Target: Tyrosine specific protein phosphatases domain-containing protein, from Bacteria.

Target sequence: MTDQTDGASFGCNWISLGNGRLTLWHRPGARAVSQLKAFGCDCILTLLSHREGAPAVGKLAELAGLEWVWLPLENGQPPRGSAAESILLALPALAERLNAGRSILVHCSAGIHRTGMVAYALLRWYGHDEDRALAIIGEMRAHTGEGIQRKQIDWGNETVPLGSRV

Starting nanobody, each chain being numbered sequentially: DVQLVESGGGVVQPGGSLRLSCVASGYTFSIGIYGWYRQAPGKEREKVAHITRLGTARYADSAKGRFTISRDESKNTVYLQMNSLRPEDTAAYYCRAVPARILQDYWGQGTLVTVSS

Co-folded model of the target and the binder:
Amino acid sequence: MTDQTDGASFGCNWISLGNGRLTLWHRPGARAVSQLKAFGCDCILTLLSHREGAPAVGKLAELAGLEWVWLPLENGQPPRGSAAESILLALPALAERLNAGRSILVHCSAGIHRTGMVAYALLRWYGHDEDRALAIIGEMRAHTGEGIQRKQIDWGNETVPLGSRV
Amino acid sequence: DVQLVESGGGVVQPGGSLRLSCVASGYTFSIGIYGWYRQAPGKEREKVAHITRLGTARYADSAKGRFTISRDESKNTVYLQMNSLRPEDTAAYYCRAVPARILQDYWGQGTLVTVSS
């Protein structure tokens, strides 16, 4: 019963956000990237650093006809300085894509800490409180919902306070 | 149509313990997060703890080390074990159920906890 190509192949779920959809995953290989358009993906958001091989994912996305957005993060520690500012600037740009109806898949290496931290911040941007955002994350990908750490949640709460876009 | 009914509140001396229960019913969809919140007179409601569908618990700083959230899926019940109670824990305690795919939160009516000095 797990052999449907989009659901069983990826082990994650789309959740409506804005006028589009969001989901979360681990680093995709070439075969997976070639299947993402059929899975309904429009855009891959890669959180890998350059040394982790992020540009290779970008080349695969281009060959598959997908938009590729790159937001490099070195690890799952709460970012400081320019890295934190880069995430803050990315949130409205991601929201613009979602509000235009795009389906975005966010990933890092394991799809847990960096992916969870950015997804949490984006859900805060949309006005979801902590428990709502975490419930949505867990539905998109159970491993991410179970694995996101208190420090990553706290960073999102501090960086995108509930109601910041009032 | 989720219904949440809290129980287990009461009056206790400082240093004492209470176990709150929240029985959930009336849902046909997955609840992603159960939470306990509290509100003291004249203060804003604040988060105490939450537990995920798969059992990961997370706590506010004020609760860490003293309170334990848990769930019994066979009884559709979530618990808050409160130990080493202090007068500042005096509040109405509320259970919250948060579905992942439905933008409707469910709240209980609350149970009172009074820690008398």

The structures and binding effects discussed here all come from computation; none has been measured.

## Mutant 1: position 104

Q104 sits in CDR3 of the binder, where it makes only marginal contact with R132, a helix residue of the target. The starting design is our baseline. Is it true that Q104→R would leave binding to the target unaffected?

Prediction: No, binding would drop. The model finds no reliable placement for R104, so there are no new contacts to read. A likely reason is charge: the mutation brings a second positive group towards the target's R132, which is already positive. The baseline stays as it is.

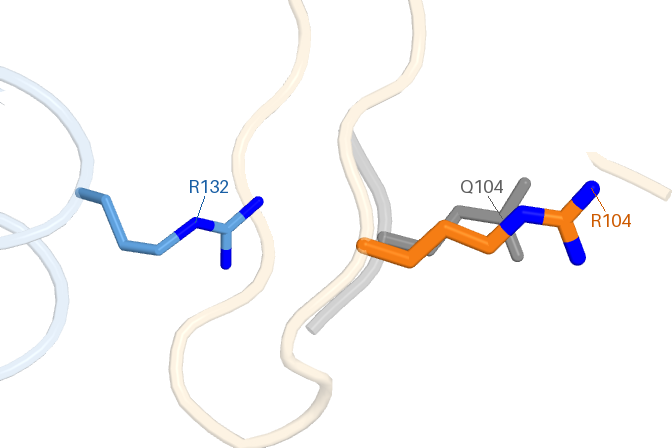
Close-up of Q104→R with target residue R132; the old side chain is gray, the new one orange and the target blue. In every panel, a dashed line is a polar contact in that particular model; only those that persist from model to model count as bonds in the text.

## Mutant 2: position 35

G35 is in CDR1 and has no side chain beyond a hydrogen. It lies at the edge of contact with the target's D131. Before I put G35→M on the order sheet, tell me: does it hurt binding to the target?

Prediction: Yes, binding suffers, and badly. The interface is no longer modelled with any confidence, so M35 has no contacts we can trust. The probable problem is size, since methionine puts a long side chain where glycine had almost nothing. The baseline is unchanged.

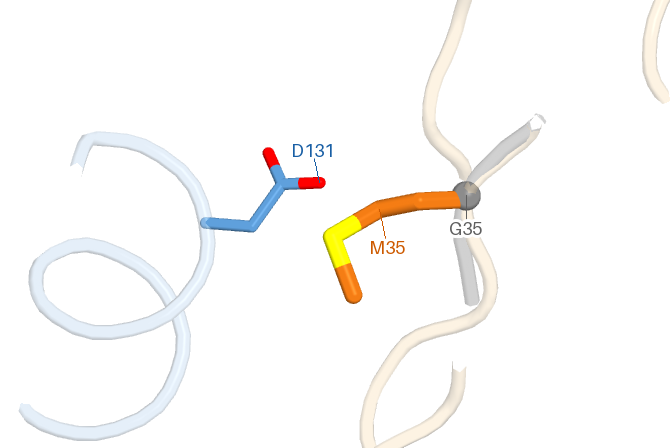
Close-up of G35→M, laid onto the earlier design's pose, with target residue D131.

## Mutant 3: positions 29 and 102

Two mutations arrive together. F29, in CDR1, has no lasting contact with the target. I102, in CDR3, hydrogen-bonds to the target's R132 through its own backbone. Does F29→S/I102→T make this binder a better binder?

Prediction: No, a much worse one. Neither new residue can be placed dependably against the target. One possibility is that F29, large and aromatic, helps hold the binder's own loop in shape, which a small polar serine would do less well. This mutant alone can't say which mutation does the damage. Neither is kept.

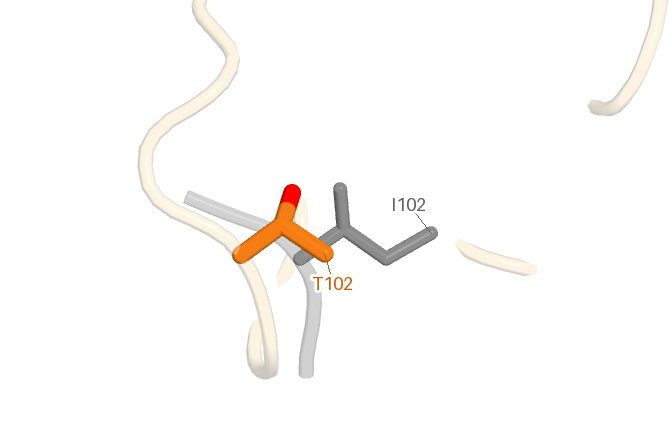
Close-up of I102→T, with no target residue close enough to be drawn.

## Mutant 4: positions 32 and 103

G32 in CDR1 comes only just within reach of the target's A135. L103 in CDR3 is similarly marginal, near the target's H128 and R132. Is the effect of G32→Y/L103→Y on affinity positive, negative, or null?

Prediction: Positive. Y32 now lies against A135, G138 and E139 on the target, and its side chain hydrogen-bonds to the backbone of G138. Y103 rests against R132. Elsewhere, the binder's L54 gains contact with A142 and the R101 side chain gains a hydrogen bond to the backbone of W14, while H50 loses its packing against D131. Tyrosine probably helps by offering a broad aromatic face plus a polar hydroxyl, though the two mutations can't be credited separately. Both join the baseline.

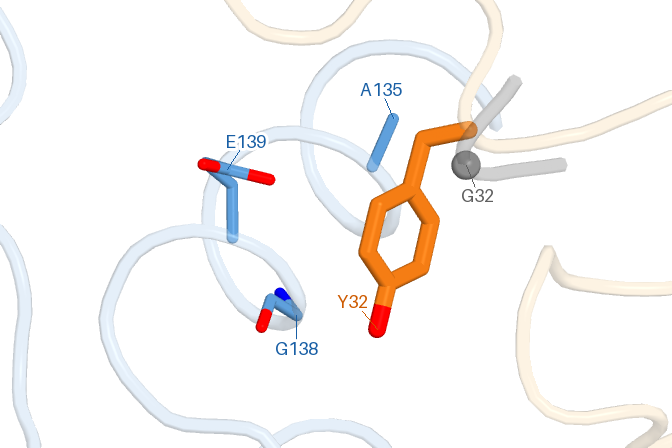
Close-up of G32→Y with target residues A135, G138 and E139.

## Mutant 5: positions 54 and 104

L54, in CDR2, nestles against the target's A142 and E146. Q104 now hydrogen-bonds to R132 through its backbone. Is it true that L54→K/Q104→R would leave binding to the target unaffected?

Prediction: No, binding would drop, and by a large margin. Again no trustworthy arrangement emerges for either new residue. You might expect a lysine to welcome the negative E146, so charge pairing alone is a poor guide here. Perhaps the loss of leucine's greasy contact with A142 costs more, but the mutations are not separated. The baseline keeps L54 and Q104.

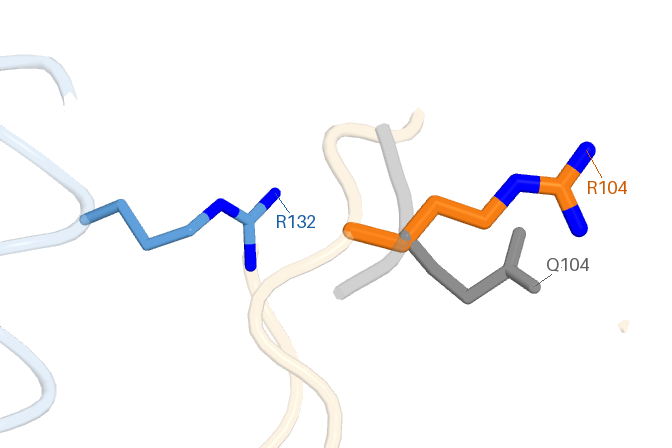
Close-up of Q104→R, laid onto the earlier design's pose, with target residue R132.

## Mutant 6: position 102

Here is I102→T again, this time alone and on the newer baseline. The backbone of I102 hydrogen-bonds to the target's R132. Before I put I102→T on the order sheet, tell me: does it hurt binding to the target?

Prediction: No, it's essentially neutral. T102 keeps the same backbone hydrogen bond, which probably explains the tolerance: the side chain changes, but the bonding group does not. Two contacts do fade, L54 with A142 and Y103 with R132, without a clear cost. The result also shifts suspicion for mutant 3 towards F29→S, though the baselines differ. The mutation isn't carried forward.

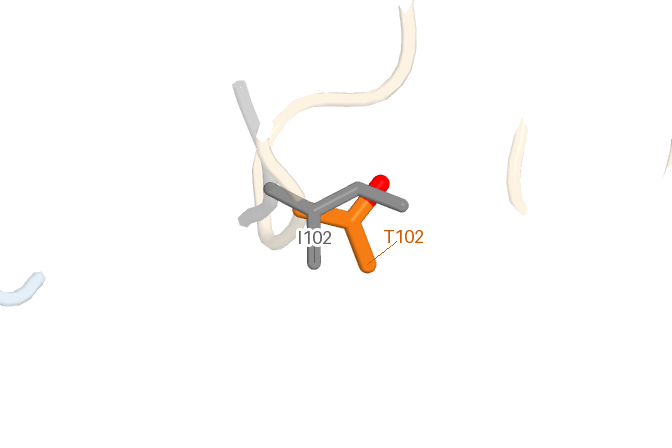
Close-up of I102→T on the newer baseline, with no target residue close enough to be drawn.

## Mutant 7: position 54

Back to L54, which lies against A142 and E146 on a target helix. Does L54→E make this binder a better binder?

Prediction: No, a far worse one. The modelled interface loses its certainty, and E54 has no dependable contacts. The chemistry offers a simple suspect: glutamate sets a negative charge near the target's E146, also negative, where a neutral, oily side chain used to be. L54 stays in the baseline.

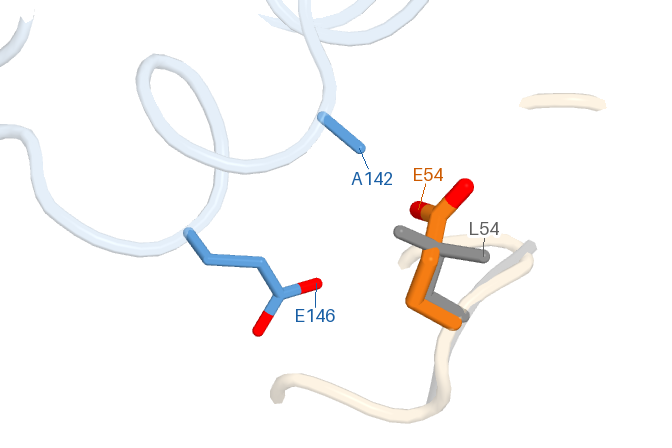
Close-up of L54→E, laid onto the earlier design's pose, with target residues A142 and E146.

## Mutant 8: positions 103 and 104

Y103 rests against the target's R132, and the neighbouring Q104 hydrogen-bonds to that same residue through its backbone. Is the effect of Y103→D/Q104→R on affinity positive, negative, or null?

Prediction: Positive. D103 forms a salt bridge with R132, and R104 keeps the backbone hydrogen bond. H50 regains its packing against D131, while T56 loses contact with E146. The likely gain is the pairing of a negative aspartate with a positive arginine, which may also offset the charge of R104. We can't split the credit, but both mutations enter the baseline.

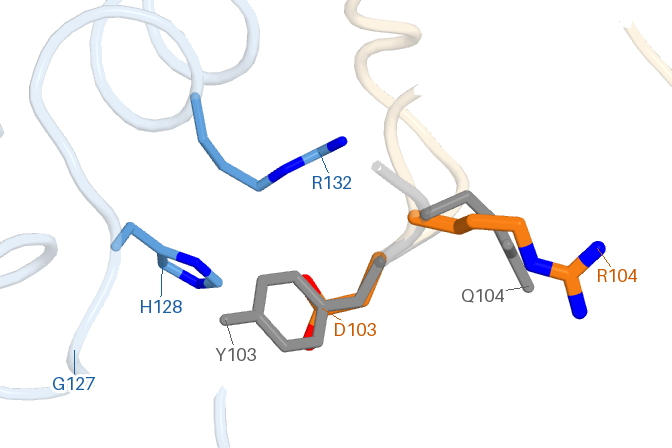
Close-up of Y103→D/Q104→R with target residues G127, H128 and R132.

## Mutant 9: position 53

R53, in CDR2, makes a salt bridge with E139 on the target. The proposal swaps one positive side chain for another. Is it true that R53→K would leave binding to the target unaffected?

Prediction: No, binding would rise. K53 makes the same salt bridge with E139, and T56 recovers its contact with E146. Keeping the positive charge fits the preserved bridge, but the contacts don't really explain why lysine should beat arginine. K53 joins the baseline.

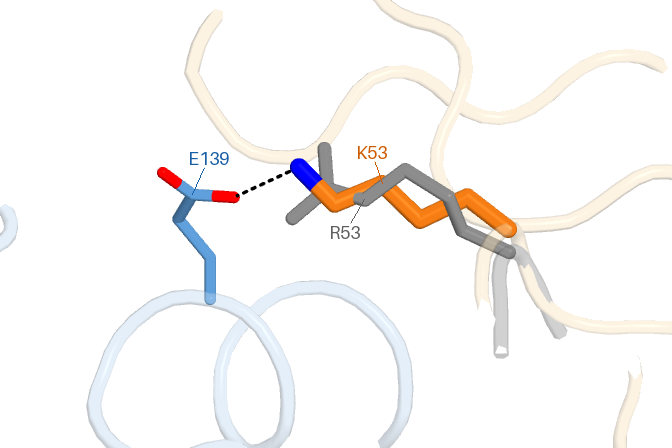
Close-up of R53→K with target residue E139.

## Mutant 10: position 103

D103 now holds a salt bridge with the target's R132. The mutation returns this position to the tyrosine it carried earlier, but beside R104 this time. Before I put D103→Y on the order sheet, tell me: does it hurt binding to the target?

Prediction: Yes, binding suffers. Y103 isn't idle: its side chain hydrogen-bonds to the backbone of S16 and lies against H128 and I136. Those new contacts apparently don't repay the lost charge pairing with R132. The baseline keeps D103.

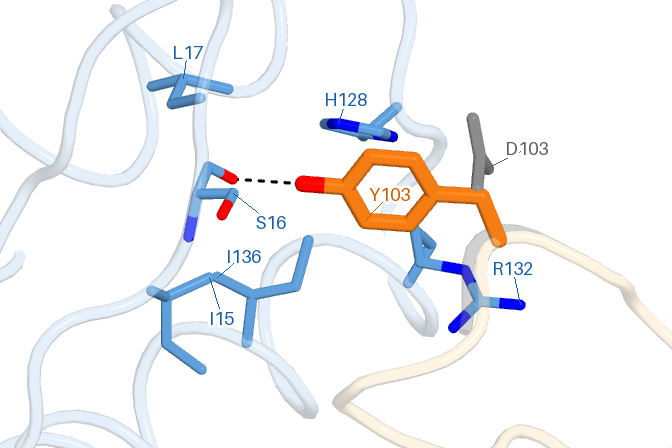
Close-up of D103→Y with target residues I15, S16, L17, H128, R132 and I136.

## Mutant 11: position 30

S30 belongs to CDR1 but has no lasting contact with the target. Does S30→L make this binder a better binder?

Prediction: Yes, it does. Yet L30 has no lasting contact with the target either, so the listed contacts leave the gain unexplained. An indirect effect within the binder is possible, but nothing here demonstrates one. L30 is carried forward.

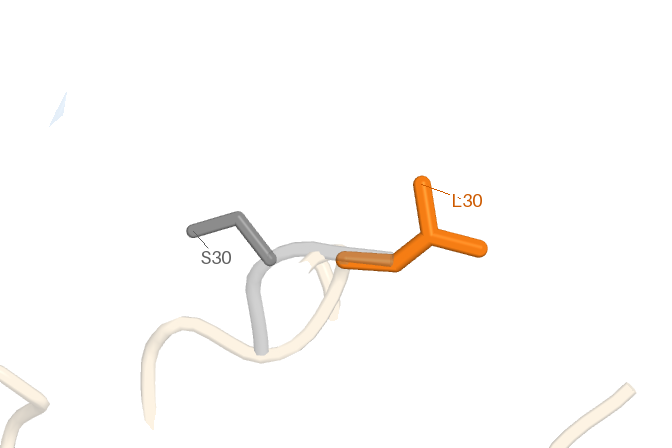
Close-up of S30→L, with no target residue close enough to be drawn.

## Mutant 12: positions 58 and 99

The side chain of R58, in CDR2, hydrogen-bonds to the target's backbone at G145 and I148 and packs against I148. P99, in CDR3, uses its own backbone to hydrogen-bond to R132. Is the effect of R58→H/P99→A on affinity positive, negative, or null?

Prediction: Negative, strongly so. H58 only grazes I148, R150 and I153, while A99 keeps its backbone bond. Y32 and T52 both gain hydrogen bonds to E146, and T52 packs there too. But Y32 gives up its bond to G138 and its contact with E139, and I33 loses L134. Histidine is shorter than arginine, which plausibly explains the lost hydrogen bonds at 58, though P99→A can't be cleared of blame. The baseline stands.

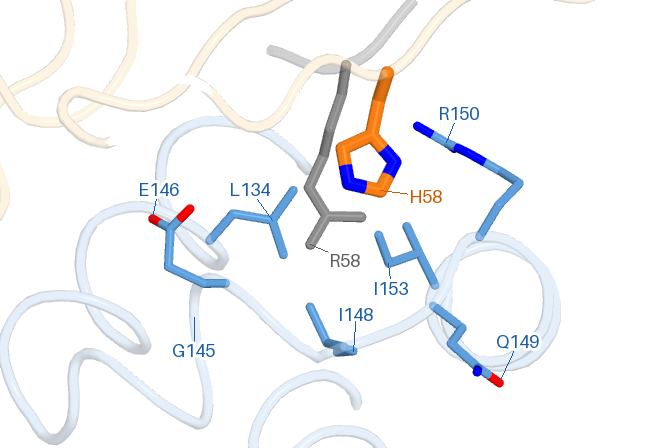
Close-up of R58→H with target residues L134, G145, E146, I148, Q149, R150 and I153.

## Mutant 13: position 105

D105, near the end of CDR3, has only slight contact with the target's R132. Is it true that D105→G would leave binding to the target unaffected?

Prediction: No, binding would drop, and steeply. G105 has no steady contact, and the loss spreads: H50 no longer hydrogen-bonds to D131, nor R104 to R132. Removing a negative charge close to positive R132 is a reasonable explanation. D105 remains in the baseline.

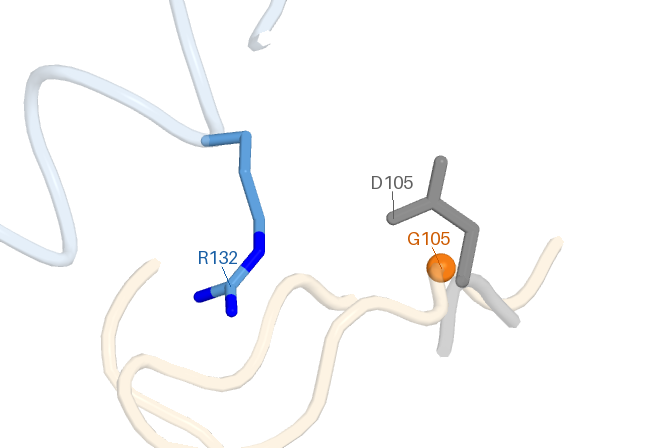
Close-up of D105→G with target residue R132.

## Mutant 14: positions 96 and 104

R96, in CDR3, forms a salt bridge with the target's D129, although the positive R132 is also nearby. R104 hydrogen-bonds to R132 through its backbone. Before I put R96→I/R104→N on the order sheet, tell me: does it hurt binding to the target?

Prediction: Yes, binding suffers greatly. Neither replacement settles into a believable position. Isoleucine has no charge with which to answer D129, so losing that salt bridge is a likely contributor. How much R104→N adds remains unknown. Both arginines stay.

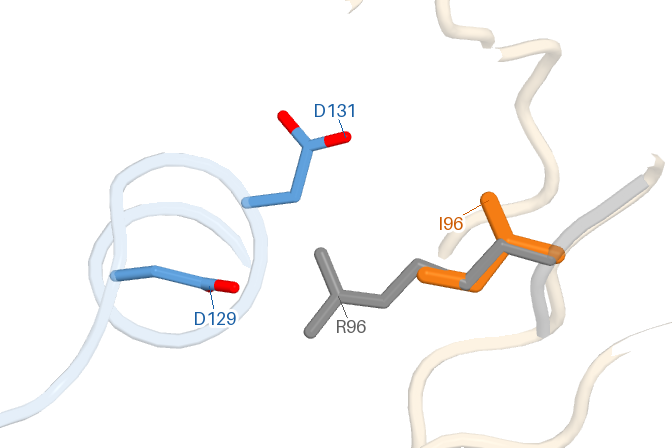
Close-up of R96→I, laid onto the earlier design's pose, with target residues D129 and D131.

## Mutant 15: positions 101 and 105

R101, in CDR3, does several jobs. Its side chain hydrogen-bonds to the backbone of W14, packs against I15 and E139, and forms a salt bridge with E139. D105 has its slight contact with R132. Does R101→Y/D105→F make this binder a better binder?

Prediction: No, a much worse one. The model can't commit to contacts for either aromatic residue. Both mutations remove a charge that faces an opposite charge on the target, which probably matters. Since D105→G alone is already predicted to be very harmful, R101→Y can't be judged separately. The baseline is unchanged.

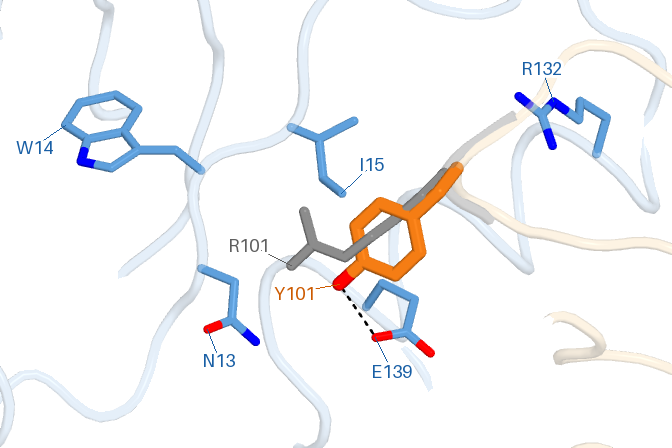
Close-up of R101→Y with target residues N13, W14, I15, R132 and E139.

## Mutant 16: position 30

L30 has no steady contact with the target. Isoleucine has the same atoms in a differently branched shape. Is the effect of L30→I on affinity positive, negative, or null?

Prediction: Negative, and the drop is large. I30 touches nothing steadily, and T52 even gains a hydrogen bond to E146. The contacts don't account for the result. Greasiness alone can't be what favors leucine, since isoleucine is greasy too; side-chain shape may matter. L30 stays.

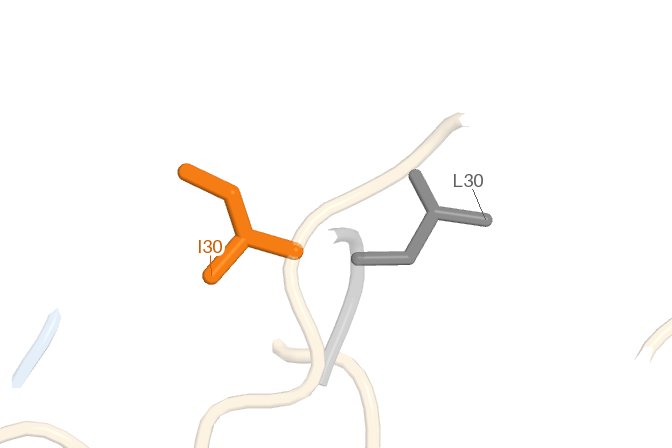
Close-up of L30→I, with no target residue close enough to be drawn.

## The best design

The overall best is the baseline as it stands after S30→L. It carries L30, Y32, K53, D103 and R104, and is predicted to bind far better than the starting design.

Best design: DVQLVESGGGVVQPGGSLRLSCVASGYTFLIYIYGWYRQAPGKEREKVAHITKLGTARYADSAKGRFTISRDESKNTVYLQMNSLRPEDTAAYYCRAVPARIDRDYWGQGTLVTVSS

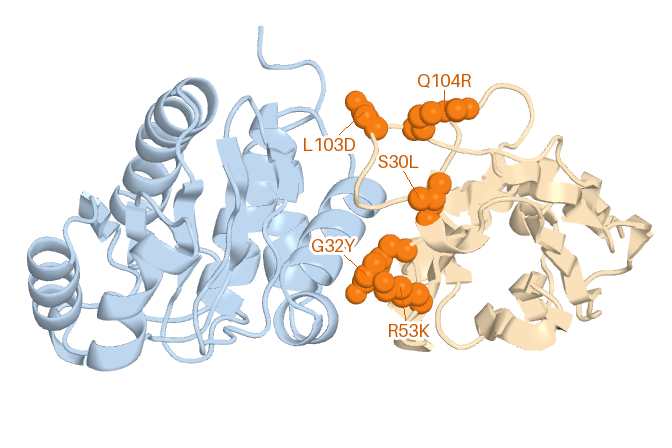
The whole final complex, with the target pale blue, the binder pale orange, and the side chains that differ from the start shown as orange spheres.

## What this target wants from a binder

The predictions favor matching charge to a mixed surface. Against the target's acidic D129 and E139, they favor positive side chains at 96, 101 and 53, with lysine preferred over arginine at 53. The evidence at 96 and 101 comes only from paired mutations. Around the target's R132, they favor aspartate at 103 and 105. Arginine at 104 fares poorly without D103 but is part of a better mutant with it.

Between the charges, the surface wants snug contact. Leucine suits 54, beside A142 and E146; glutamate there is predicted to be very harmful, and lysine fails in company with another mutation. Tyrosine at 32 looks useful against A135, G138 and E139, though it arrives with a partner. At 58, a long arginine that reaches the target's backbone is the safer choice, again with shared evidence.

Some positions need restraint. Avoid bulk at 35, and treat 29 cautiously. At 102 the backbone does the bonding, so the side chain has some freedom. Finally, respect position 30: it touches nothing steadily, yet leucine is favored over both serine and isoleucine, for reasons the contacts don't reveal.